# Editing a nanobody against a GntR-type helix-turn-helix protein

The target is an HTH gntR-type domain-containing protein from Enterobacteriaceae: MGHKPLYRQIADRIREQITCGELKPGDALPTESALQTEFGVSRVTVRQALRQLVEQQILESIQGSGTYVKEERVNYDYFSVNQF

The starting binder is a 125-residue nanobody (VHH): QVQLVESGGGSVQAGGSLRLSCAASGQTSSIKKVGWFRQAPGKEREGVAALLIALGTTYYADSVKGRFTVSLDNAKNTVYLQMNSLKPEDTALYYCAAGTLIDDPFDDPEGYAYWGQGTQVTVSA

Backbone model:
């Protein structure tokens, strides 16, 4: 009883997959339907989990295309400075 | 079609331990959670513990927290309930249950589609 909400548990699992390298920057996540089947949850729960990760800048939602692991930002200043 | 068969029940003195097993067969890939319920004579069936298979999350009733542990052996399609520090009030018929959706509370029998026949646990003072 006192466990965090199901959508947070799912979000945390996805975050772990990114941290451990199972999902890499730029990778597409499974569809919402596939995530529902994988976890055995309602669409509302999946959408809440994904929304949390998008708000946290971990995922990026591209309308009409899907949800992706957010690309690491290429720092223009890093490239310029390091080149001398 | 999923079949569940419990085993491991028996009689033990208070303070003792038992391990219940729930062997699943059939279309087990559809199972997303497994729960343990118990029913004492004249009482309502109550949820004891549950495990969410994909997430690995475990839930316990307050009355058993710290004494009971649920675990899964995927290779054997078997879920265990380790019961330690048993008390006479743990005496009941214990059921294994399996669900295909996990949105319902862990202790809600309506969230479980498949049920075993039960195994008796008796704890004497």
């Amino acid at each position: 009883m006192g466990h965090k909400p199901l959508y947070r548990q799912i979000a945390d699992r996805i975050r772990e997959q990114i941290t451990c390298g199972e999902l890499k920057p730029g990778d597409a996540l499974p569809t919402e339907s596939a995530l529902q089947t994988e976890f055995g949850v309602s669409r509302v729960t999946v959408r809440q989990a994904l929304r949390q990760l998008v708000e946290q800048q971990i995922l990026e939602s591209i309308q009409g295309s899907g949800t992706y692991v957010k690309e690491e930002r290429v720092n223009y200043d890093y490239f310029s400075v390091n080149q001398f | 079609q999923v079949q569940l068969v419990e085993s491991g029940g028996g009689s033990v003195q208070a303070g003792g331990s038992l391990r219940l097993s729930c062997a699943a067969s059939g279309q087990t890939s559809s199972i997303k959670k497994v729960g343990w319920f118990r029913q004492a004579p004249g009482k309502e069936r109550e949820g004891v513990a549950a495990l969410l298979i994909a997430l690995g999350t475990t839930y316990y009733a307050d009355s058993v927290k710290g004494r009971f542990t649920v675990s899964l052996d995927n290779a054997k399609n078997t879920v265990y309930l380790q019961m330690n520090s048993l008390k006479p009030e743990d005496t009941a018929l214990y059921y294994c249950a399996a669900g295909t959706l996990i949105d319902d509370p862990f202790d809600d029998p309506e969230g479980y589609a498949y049920w075993g026949q039960g195994t008796q646990v008796t704890v004497s003072a």

Residues are numbered sequentially along each chain, without an antibody numbering scheme. All structures and binding effects here come from computation, and none has been measured.

The site on the target includes the helical residues Leu6, Gln9, Ile10, Arg13, Thr37, Glu38, Phe39 and Thr45, and the loop residues Met1, His3, Gly40, Val41 and Ser42. The binder initially meets it with Lys32 in CDR1; Ala54, Leu55, Thr57, Thr58 and Tyr59 in CDR2; and Leu101, Ile102, Asp103 and Phe106 in CDR3.

Each trial edits the working design, the best binder so far, and is compared with it. Edits carry forward only when predicted binding improves.

## L101G+D107F

Does predicted binding rise after L101G+D107F? Yes, it rises, and both edits enter the working design.

In CDR3, the binder's Leu101 rests against target Gly40, whereas Gly101 only grazes it. Binder position 107 makes no lasting target contact as either Asp or Phe. The contacts do not explain the gain, and neither edit can take the credit alone.

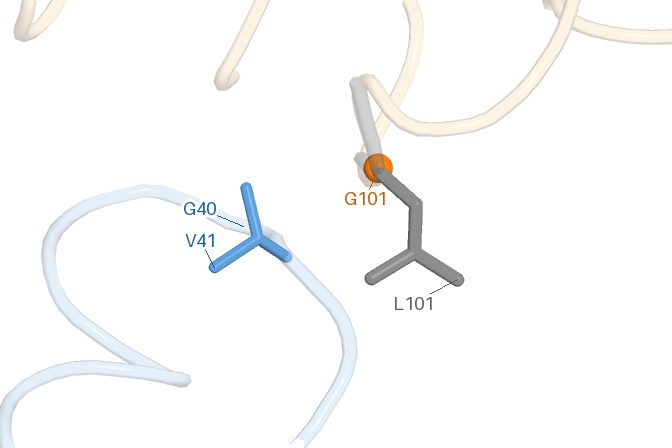
L101G is shown near target Gly40 and Val41, with the old side chain in gray, the new one in orange and target residues in blue. Here and below, any dashes link polar atoms that lie close in one sampled model; the discussion ignores those that don't recur across predictions.

## A54V

Is it true that the A54V variant and the working design are predicted to bind about equally? No, the variant does better, and Val54 is kept.

The binder's Ala54, in CDR2, touches target Phe39 and hydrogen-bonds through its backbone to target Arg13. Valine preserves this and also reaches target Glu38. Meanwhile, binder Lys32 gains a hydrogen bond to the Glu38 backbone and contact with Phe39. The branched side chain probably fills the space beside this helix more snugly.

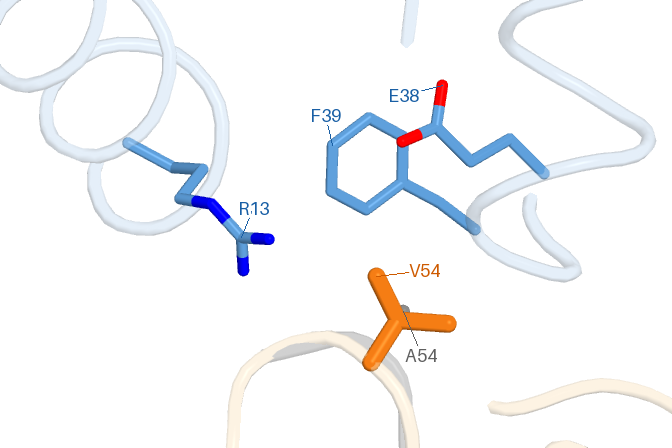
A54V is shown with target Arg13, Glu38 and Phe39.

## A113D

Does A113D strengthen predicted binding? No, it stays about the same, so Ala113 remains.

This CDR3 position has no persistent contact with the target before or after the edit. The added negative charge apparently has nothing there to attract or repel.

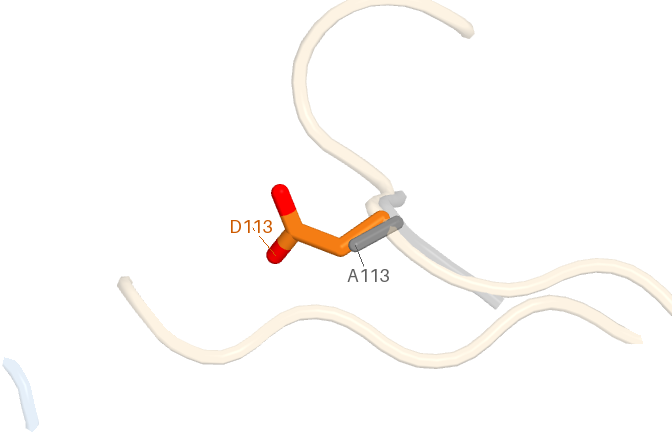
A113D is shown with no target residue close enough to draw.

## L55T+Y59L

Does predicted binding go up with L55T+Y59L? No, it falls sharply, and the edits are dropped.

In CDR2, the binder's Leu55 lies against target Gln9, Ile10 and Phe39, while its Tyr59 leans on target His3 and hydrogen-bonds to Gln9. The variant cannot be placed reliably on the target. Threonine offers less nonpolar surface than leucine, and leucine lacks tyrosine's ring and hydroxyl, so either edit could be responsible.

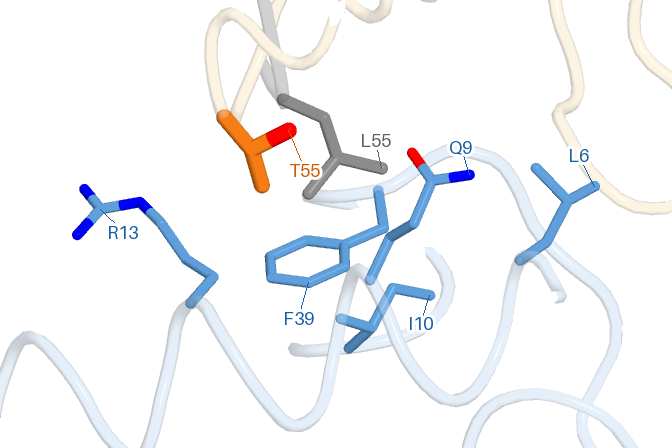
L55T is shown with target Leu6, Gln9, Ile10, Arg13 and Phe39.

## V54G

The V54G variant and the working design are expected to bind about equally: true or false? False; the variant does far worse, and Val54 stays.

Binder Gly54 loses valine's contacts with target Glu38 and Phe39, and the backbone hydrogen bond to target Arg13 gives way to a faint touch. A side chain here seems both to fill space and to steady the loop for that bond.

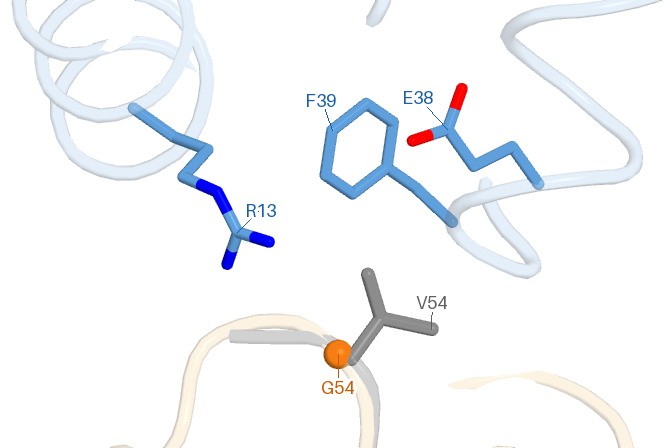
V54G is shown beside target Arg13, Glu38 and Phe39.

## D103Y

Does D103Y tighten modelled binding? No, it becomes much weaker, and the edit is discarded.

The binder's Asp103, in CDR3, sits against target Val41 and hydrogen-bonds to the backbone of target Ser42 and to target Thr45. With tyrosine, no dependable binding position emerges. A compact carboxylate suits this cluster of hydrogen-bond donors, and a long aromatic side chain probably cannot meet them in the same way.

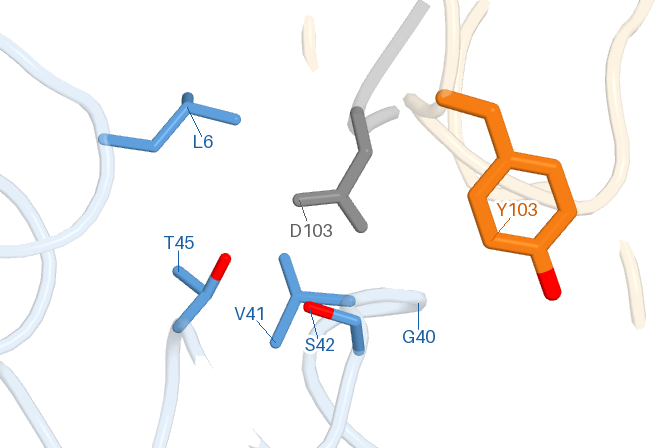
D103Y is overlaid on the earlier design's pose, near target Val41, Ser42 and Thr45.

## D103F

Is there a rise in predicted binding after D103F? No, there is a large fall, so Asp103 stays.

Again the model cannot settle on a complex. Phenylalanine has nearly tyrosine's bulk and no polar side-chain group to offer target Ser42 or Thr45. Nonpolar surface appears to be a poor substitute for the binder's aspartate.

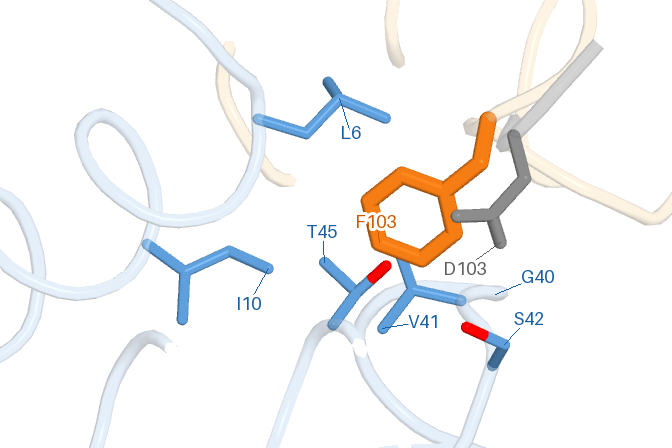
D103F is overlaid on the earlier design's pose, near target Leu6, Val41, Ser42 and Thr45.

## G101Q+F106P+A113D

Is it true that G101Q+F106P+A113D leaves predicted binding about equal? No, the variant does better, and all three CDR3 edits join the working design.

Binder Gln101 rests against target Gly40, which glycine only brushed. Binder Phe106 had a marginal contact with target Leu6, and Pro106 has no lasting one; Asp113 stays clear of the target. The fuller contact at 101 may help, as may a loop stiffened by proline, but the trial cannot separate them. A113D made little difference when tried alone.

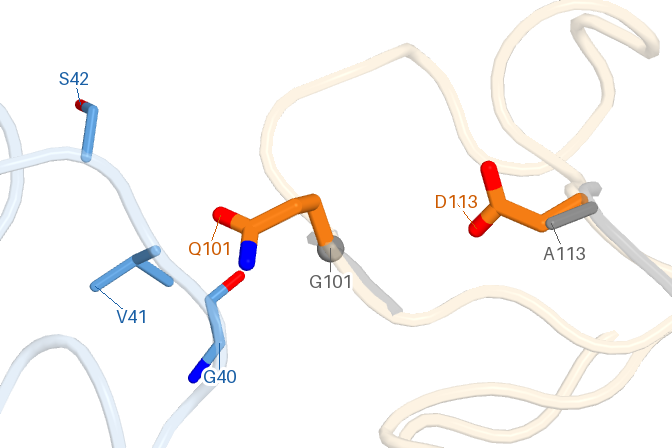
G101Q and A113D are shown with target Gly40, Val41 and Ser42.

## D103S

Does D103S strengthen predicted binding? No, it gets far weaker, and the edit is set aside.

In the working design, binder Asp103 touches target Val41 and Ser42 and hydrogen-bonds to Thr45 and to both the backbone and side chain of Ser42. Ser103 holds no stable contact, and the binder shifts on the target. Since a small polar residue also loses, bulk cannot be the whole story: aspartate's reach and charge probably matter.

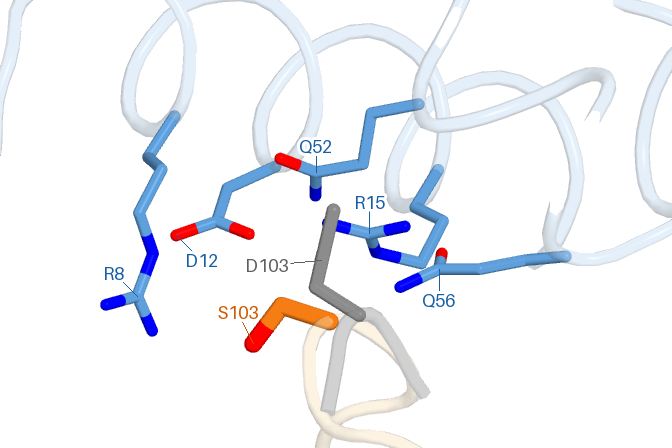
D103S is shown with the old binder overlaid on the new pose, near target Arg8, Asp12, Arg15, Gln52 and Gln56.

## D113A

Does predicted binding climb after D113A? No, it stays essentially flat, and the working design retains Asp113.

Neither residue at this binder position engages the target. The reversal suggests that the earlier three-edit gain comes from G101Q, F106P or both.

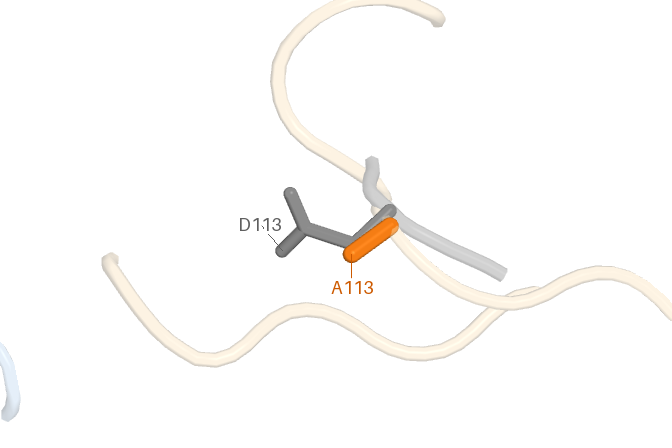
D113A is shown with no target residue near enough to draw.

## Q101E+I102T

The Q101E+I102T variant and the working design are predicted to bind about equally: true or false? False; the variant does much worse and is dropped.

The binder's Ile102 nestles against target Leu6 and Val41, and its backbone hydrogen-bonds to that of target Gly40. Thr102 keeps the backbone link and adds hydrogen bonds to the backbones of target Phe39 and Gly40, but loses the nonpolar contacts. Binder Glu101 only skims Gly40, and binder Lys32 stops resting on Phe39. The added hydrogen bonds seem not to repay the lost packing, although the new charge at 101 may share the blame.

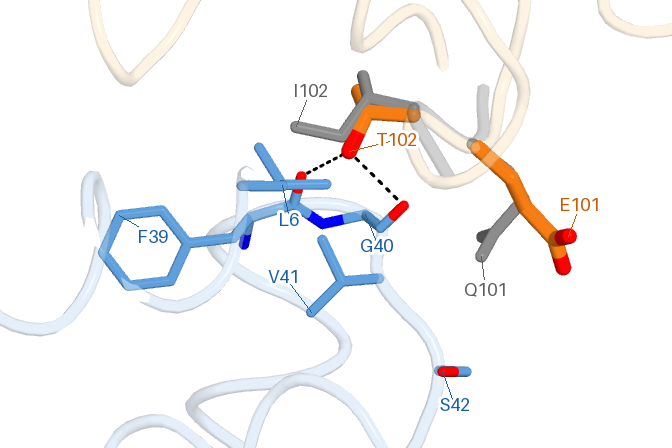
I102T and Q101E are shown with target Leu6, Phe39, Gly40, Val41 and Ser42.

## T57R+I102L

Does T57R+I102L make modelled binding stronger? No, it makes it far weaker, and neither edit is kept.

In CDR2, binder Thr57 fits against target His3 and Gln9 and hydrogen-bonds to Gln9. Arg57 merely brushes these and target Gly2 and Lys4, while binder Thr58 loses its backbone hydrogen bond to His3. Binder Leu102 retains isoleucine's contacts with target Leu6, Val41 and Gly40. Suspicion therefore falls on the long, charged arginine, though it is not tested alone.

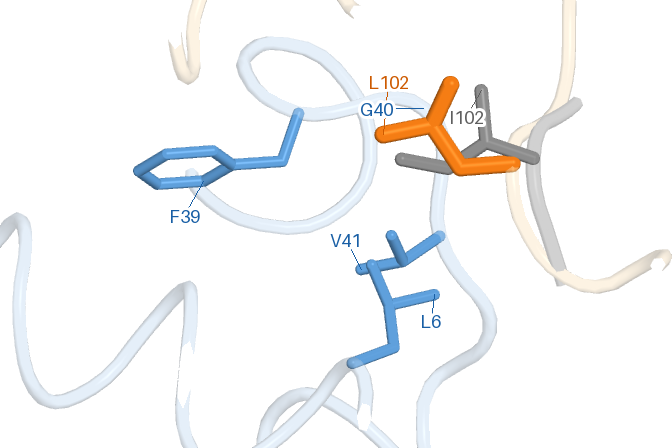
I102L is shown with target Leu6, Phe39, Gly40 and Val41.

## Y59D

Does predicted binding increase with Y59D? No, it drops steeply, and Tyr59 stays.

Binder Asp59 hydrogen-bonds to target His3, but gives up tyrosine's packing on that residue and its hydrogen bond to target Gln9. Binder Thr57 also loses its bond to Gln9, and binder Lys32 its contact with target Gly40. The tyrosine appears to brace the interface beyond its immediate partners.

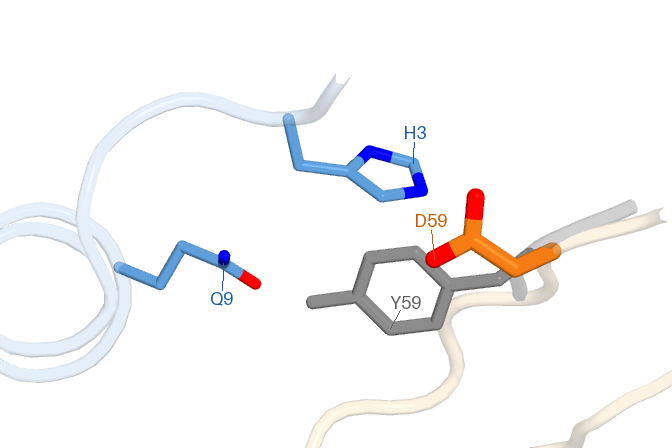
Y59D is shown with target His3 and Gln9.

## L55F

Is it true that the L55F variant is expected to bind about as well as the working design? No, it does far worse, so Leu55 remains.

The binder's Leu55 now sits among target Gln9, Ile10, Arg13 and Phe39. Phenylalanine touches all of these and target Leu6 too, yet binder Lys32 loses contact with target Gly40. The contacts alone hardly explain so large a loss; the rigid ring may fit awkwardly where leucine fits well.

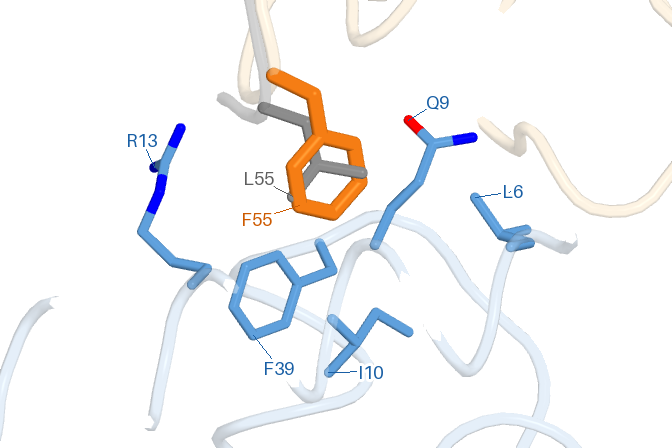
L55F is shown among target Leu6, Gln9, Ile10, Arg13 and Phe39.

## Q101L+I102D

Does Q101L+I102D strengthen predicted binding? No, it weakens it greatly, and both edits are discarded.

The variant finds no convincing position on the target. Leucine at binder position 101 was compatible with the starting complex, so Asp102 is the likelier cause. It would put a charge against target Leu6 and Val41, where isoleucine supplies a matching hydrocarbon surface.

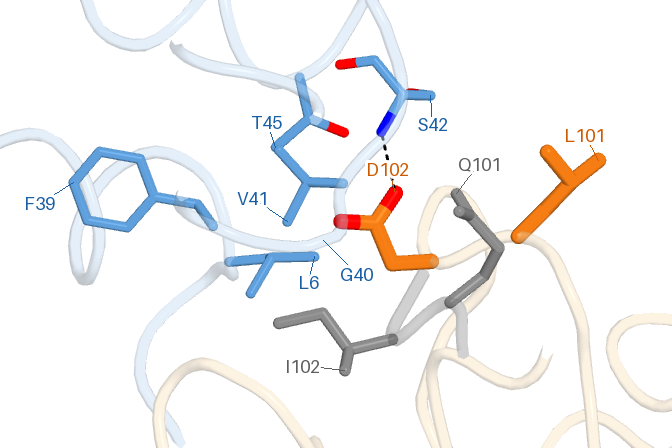
I102D and Q101L are shown near target Leu6, Phe39, Gly40 and Val41.

## K32Y+L52W+D103F

Does predicted binding rise after K32Y+L52W+D103F? No, it falls a long way, and the working design is unchanged.

The binder's Lys32 hydrogen-bonds to the backbones of target Thr37 and Glu38 and lies against Phe39 and Gly40; its positive charge suits the exposed carbonyls at a helix end. Binder Leu52, in CDR2, only grazes target Leu6 and Gln9. With aromatic residues here and in place of Asp103, no reliable complex forms in the model. D103F already causes a large loss alone, so little can be inferred about the other edits.

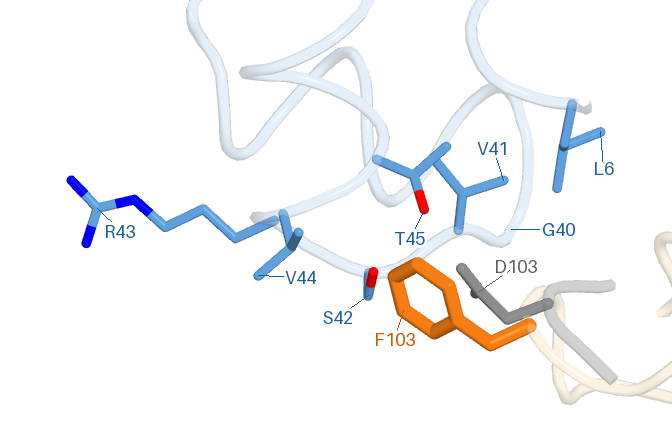
D103F is overlaid on the earlier design's pose, near target Val41, Ser42, Arg43, Val44 and Thr45.

## L55Q+Y59F+I102P

The L55Q+Y59F+I102P variant is predicted to match the working design: true or false? False; it does far worse and is not kept.

The model gives no trustworthy placement. Binder Gln55 brings a polar group toward target Ile10 and Phe39, and binder Phe59 lacks the hydroxyl to bond with target Gln9. Binder Pro102 has no backbone NH and restricts the loop where it pairs with target Gly40. Any of these could contribute.

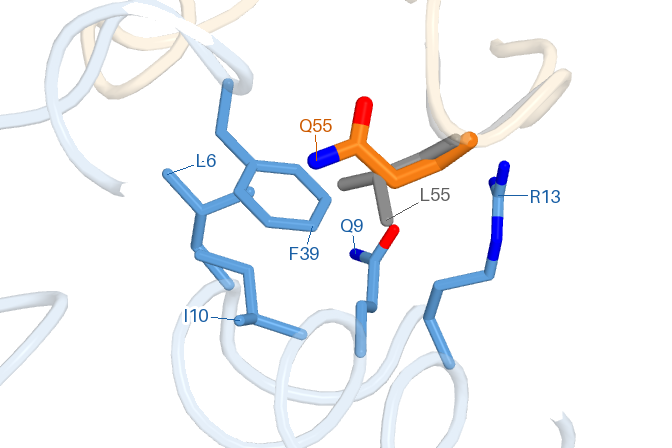
L55Q is overlaid on the earlier design's pose, near target Gln9, Ile10, Arg13 and Phe39.

## Y59E

Does Y59E reinforce predicted binding? No, it gets much weaker, and Tyr59 is retained.

Binder Glu59 only skims target Met1 and Gly2, losing tyrosine's hold on His3 and Gln9. Other binder contacts go too: Lys32 with target Gly40, Leu55 with target Ile10, and the Thr57 hydrogen bond to Gln9. Though longer than aspartate, glutamate seems no more able to replace the ring and its hydroxyl.

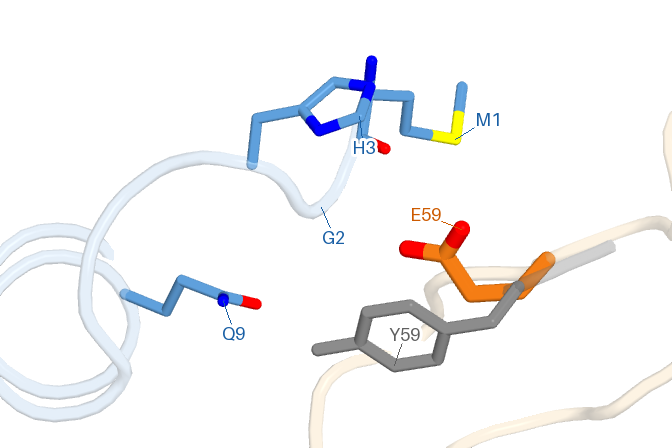
Y59E is shown with target Met1, Gly2, His3 and Gln9.

## V54I

Does predicted binding improve after V54I? No, it stays about level, and Val54 remains.

In the working design, binder Val54 touches target Phe39 and hydrogen-bonds through its backbone to target Arg13. Isoleucine does the same, so its extra carbon appears to be tolerated without adding anything useful.

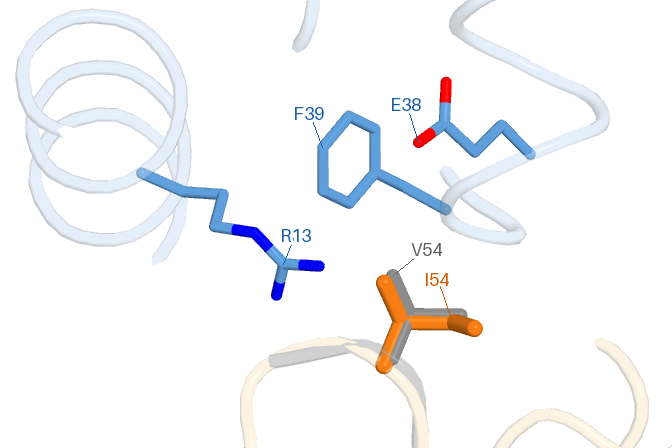
V54I is shown with target Arg13, Glu38 and Phe39.

## The resulting design

The best design overall carries A54V+L101Q+F106P+D107F+A113D relative to the start. It is predicted to bind far better than the starting nanobody, and its interface is modelled with confidence.

Its sequence is: QVQLVESGGGSVQAGGSLRLSCAASGQTSSIKKVGWFRQAPGKEREGVAALLIVLGTTYYADSVKGRFTVSLDNAKNTVYLQMNSLKPEDTALYYCAAGTQIDDPPFDPEGYDYWGQGTQVTVSA

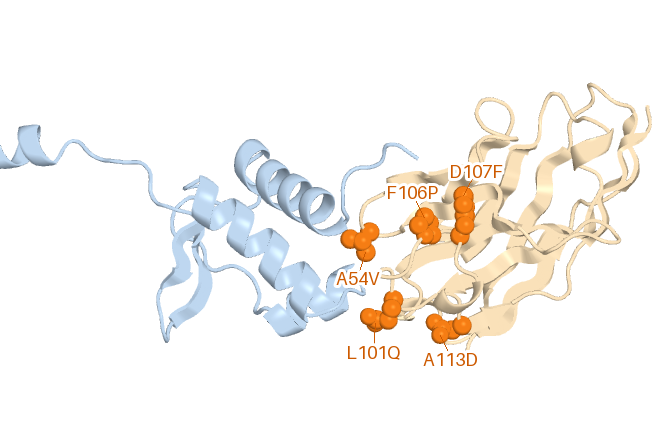
The whole final complex is shown with the target in pale blue, the binder in pale orange and side chains that differ from the start as orange spheres.

## What this target wants from a binder

In CDR2, the predictions favor a branched nonpolar residue, valine or isoleucine, at position 54, beside target Phe39 and with its backbone bonded to Arg13. They favor leucine at 55, against target Gln9, Ile10, Arg13 and Phe39, and tyrosine at 59, spanning target His3 and Gln9. Binder Thr57 and the Thr58 backbone complete this hydrogen-bond network, though neither is tested alone.

In CDR3, the clearest predicted preference is aspartate at 103, facing target Ser42 and Thr45. Position 102 appears to need a nonpolar side chain for target Leu6 and Val41 and a backbone able to pair with Gly40. Binder Gln101, Pro106 and Phe107 arrive in successful combinations without individual proof, while position 113 accepts alanine or aspartate. In CDR1, Lys32 supplies a plausible partner for the backbone of target Thr37 and Glu38.

The predictions argue against glycine at binder position 54, phenylalanine at 55, acidic residues at 59, and serine or aromatic residues at 103. On evidence from combined edits only, they also discourage arginine at 57 and polar residues or proline at 102. Overall, they favor preserving the existing fit, since an added contact can accompany much weaker predicted binding when others are lost.